# Shaping a minibinder against the exodeoxyribonuclease 7 small subunit

We start with a helical minibinder of 75 residues that has no reliably predicted seat on its target, the small subunit of bacterial exodeoxyribonuclease 7. Nothing here is assayed: all structures and effects on binding are computed.

Target sequence: MDFEKKLGRLEEIVQKMEKGDLALEESLKLFEEGVKLSRECHQRLNEAESKVKLLMSVGADGQPVTTDFTSEEN

Starting design: MSFEEFFEVAERLYAEAPDDPIALRLFLRLLVRAIRSGGGVSRETLERFLSSSPFFRSNPEAMRRIYEAVERELQ

Predicted complex (target, then binder):
């Protein structure tokens, strides 16, 4: 399931739980799915953010940052 | 299902994503709904469940936020 579909599903889950016409057991099942989806979206965003920050550190200034690649060589 | 069973499952699921504002919002809606439809879970009972949770014992800020939100909804 791609990221945009995960967000859409998560929004749907929020709306269904907000209506309040579900049984508690069904609401709990939706909550479980919603937390899982939210966690997966956060993982994808954190991975993308880390890649962007690394690229911005090297490419934005045109100077290499004296971090991981300098120390990690040996 | 009883509120005790409900809370145990919901708390475990919430603890997997504690910094997620969406998970917090969903958890609060579940709690308020369960308290209202579960027929009289008292504020003291909720406090006992939160205090006995390993996650909430190490996260007093999260416990406080839930308490305040639930108190507001139960008005």
């Amino acid at each position: 399931m791609d990221f945009e579909k995960k967000l859409g599903r998560l929004e749907e889950i929020v709306q269904k739980m907000e209506k309040g016409d579900l049984a508690l057991e069904e609401s709990l099942k939706l909550f479980e799915e919603g937390v899982k989806l939210s966690r997966e979206c956060h993982q994808r965003l954190n991975e993308a953010e880390s890649k962007v920050k690394l690229l911005m550190s090297v490419g934005a200034d045109g100077q290499p940052v004296t971090t991981d690649f300098t120390s990690e060589e040996n | 299902m009883s509120f005790e069973e409900f809370f145990e499952v919901a708390e475990r699921l919430y603890a997997e994503a504690p910094d997620d504002p969406i998970a917090l919002r969903l958890f609060l809606r579940l709690l308020v709904r369960a308290i209202r439809s579960g027929g009289g879970v008292s504020r003291e009972t909720l406090e006992r469940f939160l205090s006995s949770s390993p996650f909430f014992r190490s996260n007093p800020e999260a416990m406080r936020r839930i308490y305040e939100a639930v108190e507001r909804e139960l008005q």

Each mutant is built on the running best and compared with it. Residues belong to the binder unless marked as the target's.

## 1. R33N

Mutant R33N shows a predicted gain in affinity. The binder now settles into a defined position, with N33, on helix 2, against target G20 and hydrogen bonded to the backbone of target L22. A short amide plausibly suits this target loop better than a long, charged arginine. R33N becomes the running best.

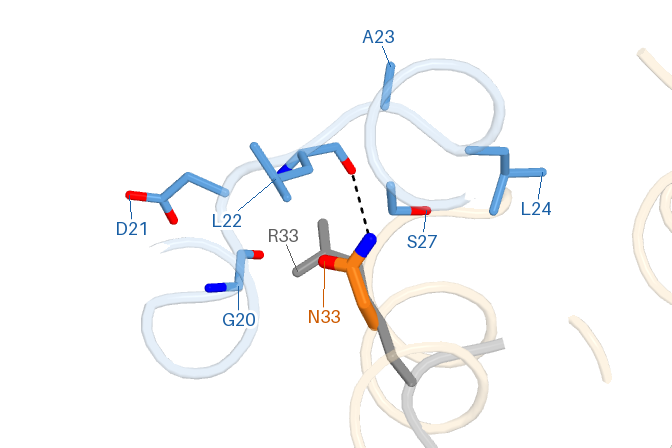
R33N beside target G20 to L24 and S27, with the old side chain gray, the new one orange and target residues blue. In every panel, a dashed line is a polar contact in that particular model; some don't hold up in repeat predictions, and the text doesn't count them.

## 2. A10Y

With A10Y, affinity is expected to decrease. A10, on helix 1, only grazes target L28 and F31, and with tyrosine there the binder's placement becomes uncertain. Light contact need not mean spare room: the ring is probably too large. We keep alanine.

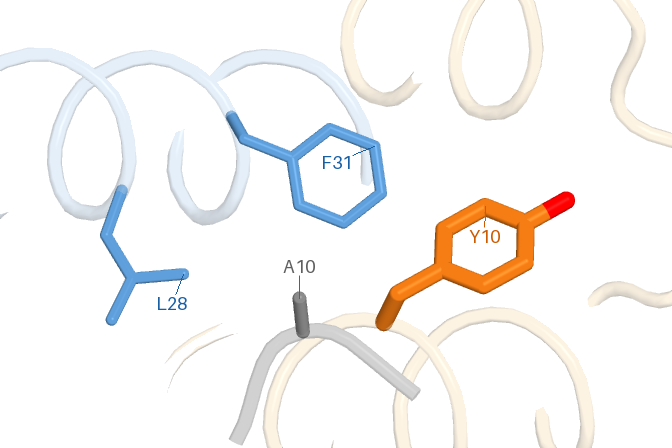
A10Y overlaid on the earlier design's pose, near target L28 and F31.

## 3. E16K+F27Y

E16K+F27Y is predicted to be a neutral change. On helix 1, E16 forms a salt bridge with target R39, which K16 merely brushes. On helix 2, either ring at position 27 lies against target F31. Elsewhere, F3 gains target L24 and L30 loses target L28. The salt bridge seems dispensable here, and the running best stands.

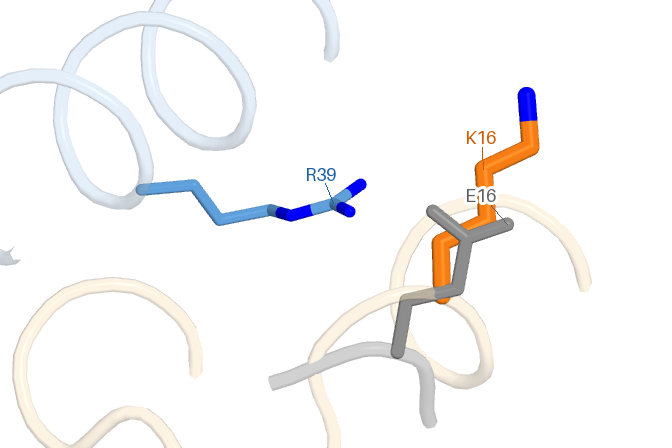
E16K beside target R39.

## 4. V9A+L13F+N33R

Mutant V9A+L13F+N33R shows a computed loss in affinity. Beforehand, V9 meets target L28, L13 meets target F31 and E32, and N33 holds the target loop. Afterwards, no dependable arrangement emerges. Restoring arginine is a likely cause, given mutant 1, but the other swaps may contribute. None is kept.

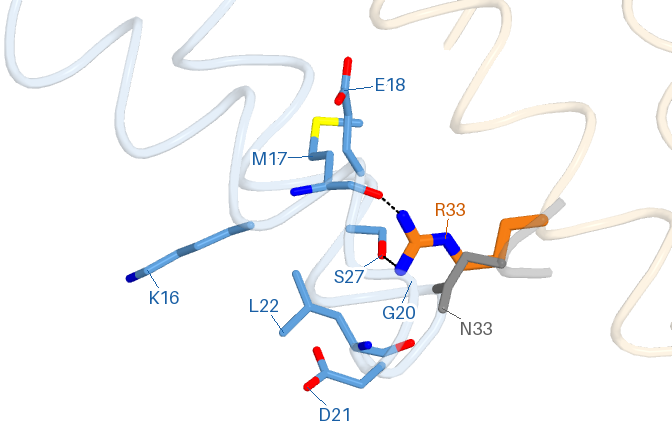
N33R near target M17, G20, D21 and L22.

## 5. F6D+Y14I+I22Y

With F6D+Y14I+I22Y, affinity is expected to fall sharply. All three original residues touch hydrophobic side chains: F6 at target L24 and L28, Y14 at target F31, and I22 at target L10. The mutant has no settled position and is dropped. Burying aspartate against two leucines should be costly, though its effect is not isolated.

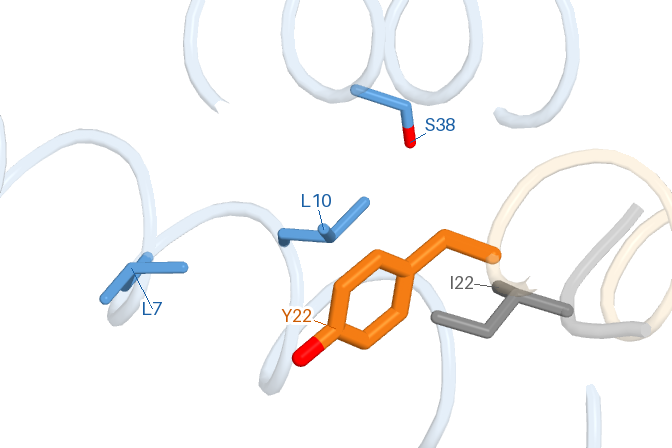
I22Y near target L7, L10 and S38.

## 6. M63L+V70I

M63L+V70I is predicted to make a better binder. Both positions lie on helix 5, and neither touches the target consistently, before or after. Elsewhere, N33 gains packing with target L22, while Y14 leaves target F31. These contacts hardly explain the gain, which may arise within the binder's own fold. Both swaps join the running best.

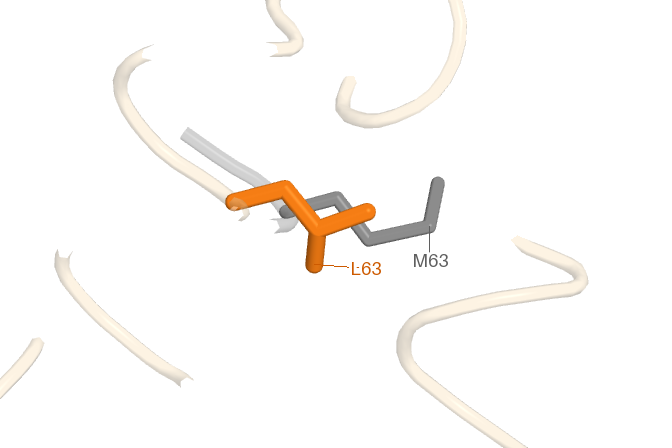
M63L, with no target residue near enough to draw.

## 7. G38N+F49K

Mutant G38N+F49K shows essentially no change in modelled affinity. G38, on helix 2, skims target L22, whereas N38 finds no lasting partner. Position 49, on helix 3, has none in either form, and Y14 regains target F31. Little changes at the interface, and neither swap is retained.

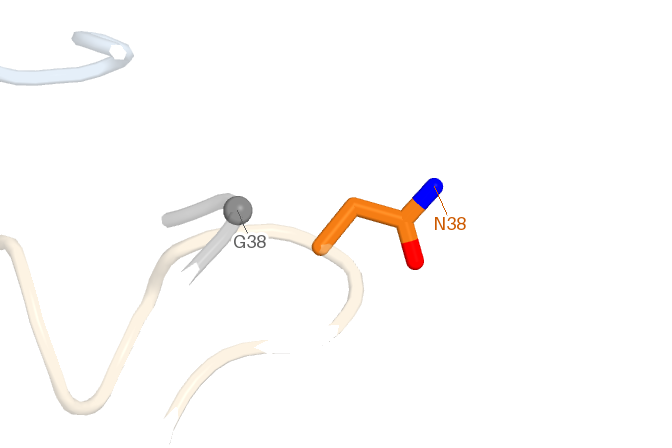
G38N, with no target residue within drawing range.

## 8. V9R+E16Q

With V9R+E16Q, affinity is expected to stay about the same. R9 rests on target L28 as valine does, a reminder that arginine has a hydrocarbon stem. Uncharged Q16 gives up the salt bridge to target R39, and S37 loses its hydrogen bond to the backbone of target D21. The running best is unchanged.

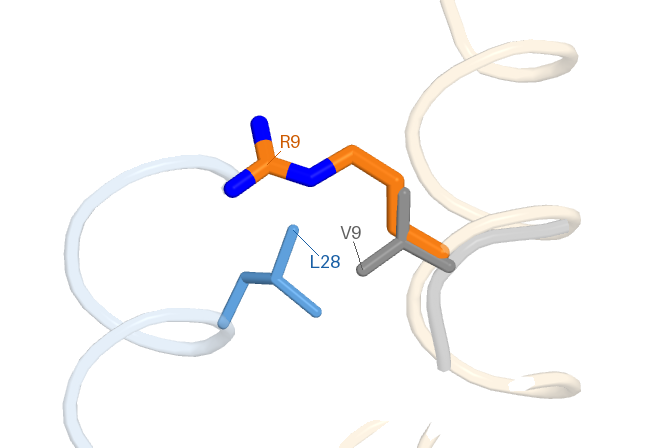
V9R beside target L28.

## 9. F6V+V9R+G38Y

F6V+V9R+G38Y is predicted to bind better. The smaller V6 still covers target L24 and L28. R9 keeps target L28 and adds a salt bridge to target E32, using both stem and charged tip. Y38 lacks even glycine's faint contact with target L22.

Elsewhere, the M1 backbone hydrogen bonds to target E25, A10 settles onto target F31, and N33 bonds to the backbone of target M17, while L30 leaves target M17, L28 and F31. This suggests a small reseating, which we cannot credit to one swap. All three enter the running best.

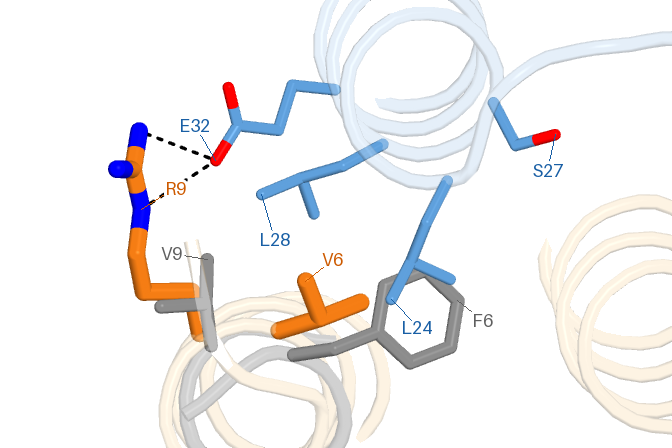
F6V and V9R near target L24, S27, L28 and E32.

## 10. V6F+Y38G+R43E

Mutant V6F+Y38G+R43E shows a predicted loss in affinity. F6 touches the same target leucines as V6, and positions 38 and 43 make no stable contact either way. Yet L30 recovers its three former partners, and the new hydrogen bonds from M1 and N33 vanish. Since R9 remains, it seems insufficient for the reseating. We discard this mutant.

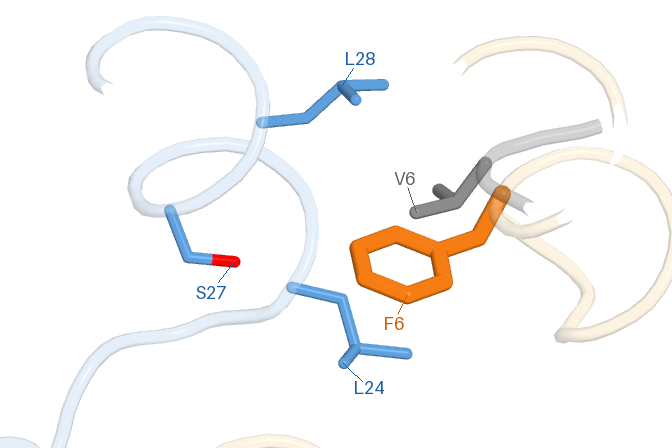
V6F near target L24, S27 and L28.

## 11. A10M+R29L

With A10M+R29L, affinity is expected to drop steeply. A10 sits against target F31, whereas the longer M10 only skims target L28 and F31. On helix 2, L29 preserves arginine's packing with target M17 and E18. M1 loses target E25 and V6 loses target L28, so methionine may be propping helix 1 away, although R29L could share the blame. Neither is kept.

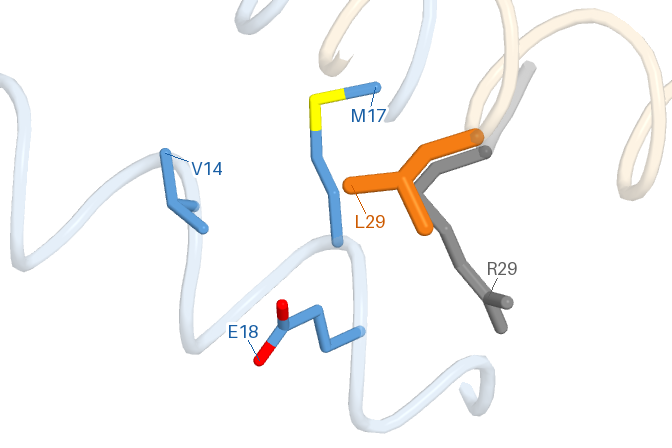
R29L near target V14, M17 and E18.

## 12. L13Q+R25Y

L13Q+R25Y is computed to be roughly neutral. Q13 retains leucine's contact with target E32 but loses target F31. On helix 2, the salt bridge from R25 to target E18 gives way to a hydrogen bond and packing from Y25. Both swaps may be tolerated, or their effects may cancel. The running best stays.

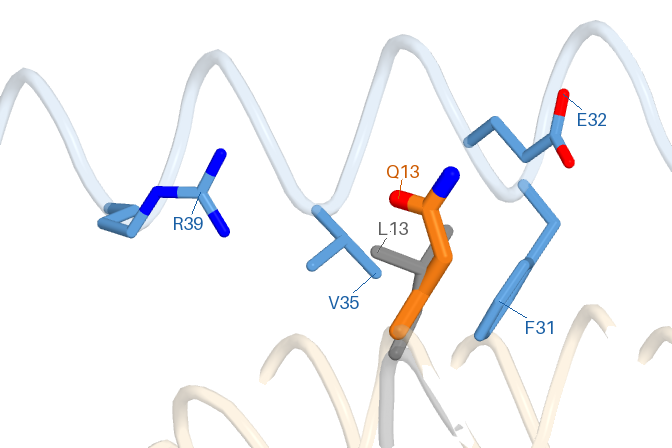
L13Q near target F31, E32, V35 and R39.

## 13. A10I+R25K+L26Y

Mutant A10I+R25K+L26Y shows a large predicted loss in affinity. In the running best, L26 nestles among target V14, M17, F31 and G34, A10 meets target F31, and R25 pairs with target E18. The mutant cannot be placed reliably and is dropped. Lysine conserves the charge, so added bulk at positions 10 and 26 is the likelier trouble.

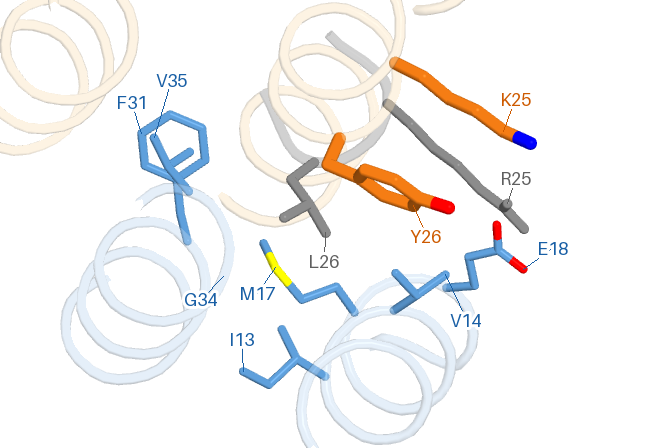
L26Y and R25K overlaid on the earlier design's pose, near target V14, M17, E18, F31 and G34.

## 14. A10L+E16F+L30K

With A10L+E16F+L30K, affinity is expected to decrease greatly. The original residues meet target F31, R39 and S27, respectively, while the mutant finds no clear seat. Position 10 grows again, a salt bridge goes, and lysine brings charge near a largely hydrophobic surface. We cannot separate these effects, and keep none of the swaps.

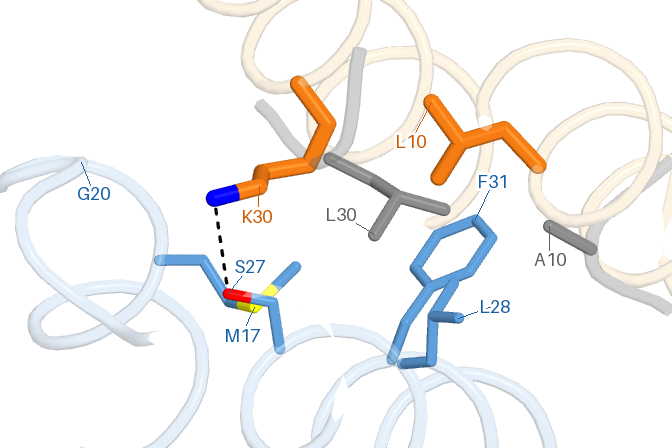
L30K and A10L near target M17, S27, L28 and F31.

## 15. V6L+L26T

V6L+L26T is predicted to make a worse binder. L6 keeps valine's contacts with target L24 and L28. T26 still reaches target M17 and F31 but loses target V14 and G34, suggesting that a short, polar side chain underfills this hollow. L30 regains target L28 and F31, as in mutant 10, so a larger residue 6 may matter too. Neither swap stays.

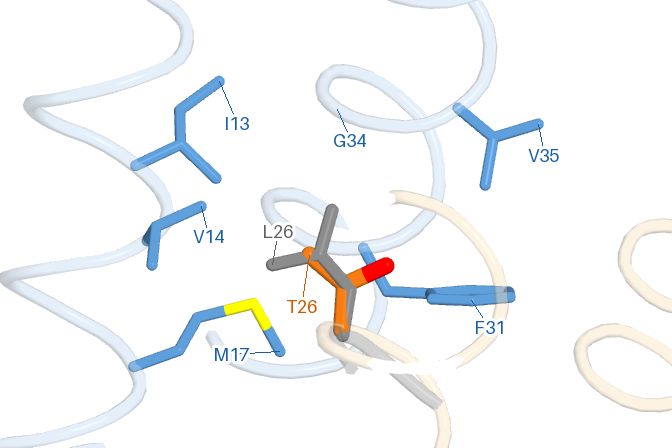
L26T near target V14, M17, F31 and G34.

## 16. E16K+R29Y

Mutant E16K+R29Y shows a computed gain in affinity. K16 gives up the salt bridge to target R39, and M1 loses its hydrogen bond to target E25. Y29 lies against target M17 and E18, as arginine does. Because E16K also appears in neutral mutant 3, we may suspect that the ring packs better, but the contacts do not establish this. Both swaps join the running best.

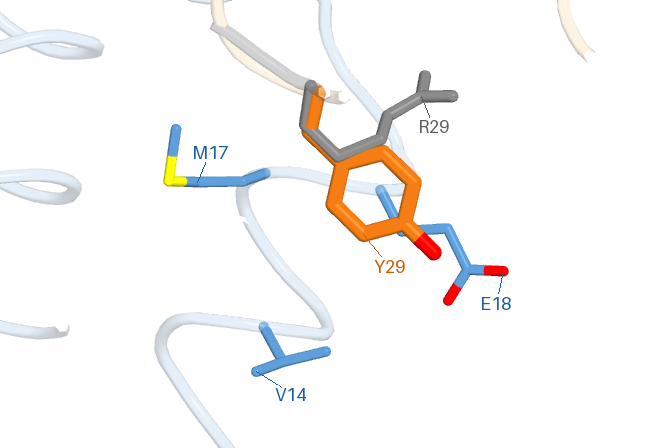
R29Y near target V14, M17 and E18.

## 17. A17Q+N33V

With A17Q+N33V, affinity is expected to fall a long way. Loop residue A17 has no steady partner, whereas Q17 meets target V35 and R39 and hydrogen bonds to the former's backbone. V33 touches target G20, L24 and S27, but its side chain cannot make asparagine's bond to the backbone of target M17. V6 also loses target L28. The added contacts apparently fail to repay those lost, and the mutant is discarded.

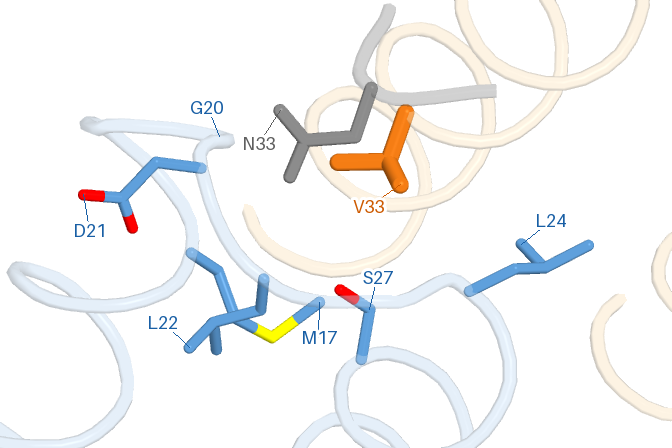
N33V near target M17, G20, L24 and S27.

## 18. M1K+L13N

M1K+L13N is predicted to bind far worse. At the N-terminus, K1 keeps methionine's contact with target L28 and adds a salt bridge to target E25. N13 still meets target F31 and E32, while V6 loses target L28. Asparagine may sit poorly against the ring, but polar Q13 is tolerated in mutant 12, so the size of the loss remains unexplained. Neither swap is kept.

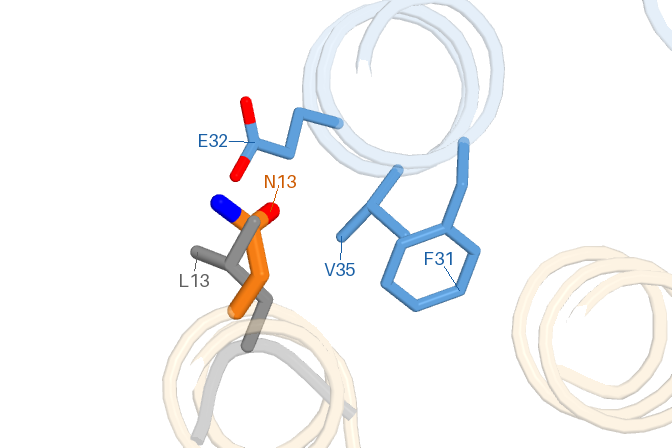
L13N near target F31, E32 and V35.

## What the target wants

The overall best is mutant 16, carrying F6V+V9R+E16K+R29Y+R33N+G38Y+M63L+V70I. It is predicted to bind far better than the start, with a confidently modelled interface.

Final design: MSFEEVFERAERLYAKAPDDPIALRLFLYLLVNAIRSYGGVSRETLERFLSSSPFFRSNPEALRRIYEAIERELQ

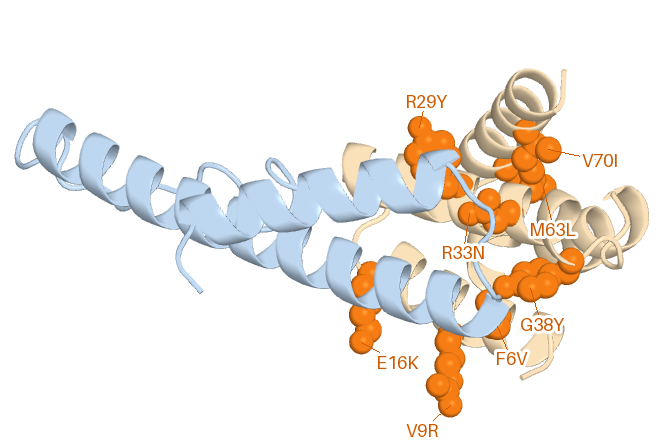
The final complex, with the target pale blue, the binder pale orange and side chains that differ from the start as orange spheres.

The predictions favor a closely fitted, mostly hydrophobic face on two helices. On helix 1, F3 and a compact V6 cover target L24, while V6, the stem of R9 and nearby M1 meet target L28. A small A10, with L13 and the helix 2 ring of F27, surrounds target F31.

On helix 2, they favor leucine at 26 among target V14, M17, F31 and G34, tyrosine at 29 over target M17 and E18, and asparagine at 33 for hydrogen bonding to the target backbone. Around these, D20 and I22 meet target S38, I22 also reaches target L10, L30 meets target S27, and Y38 now rests on target A23. The salt bridge to target R39 appears optional.

On single-swap evidence, the predictions argue against tyrosine at 10 and arginine at 33. Combined swaps also caution against other bulky residues at 10, aspartate at 6, tyrosine or threonine at 26, lysine at 30, valine at 33, and the pair M1K+L13N.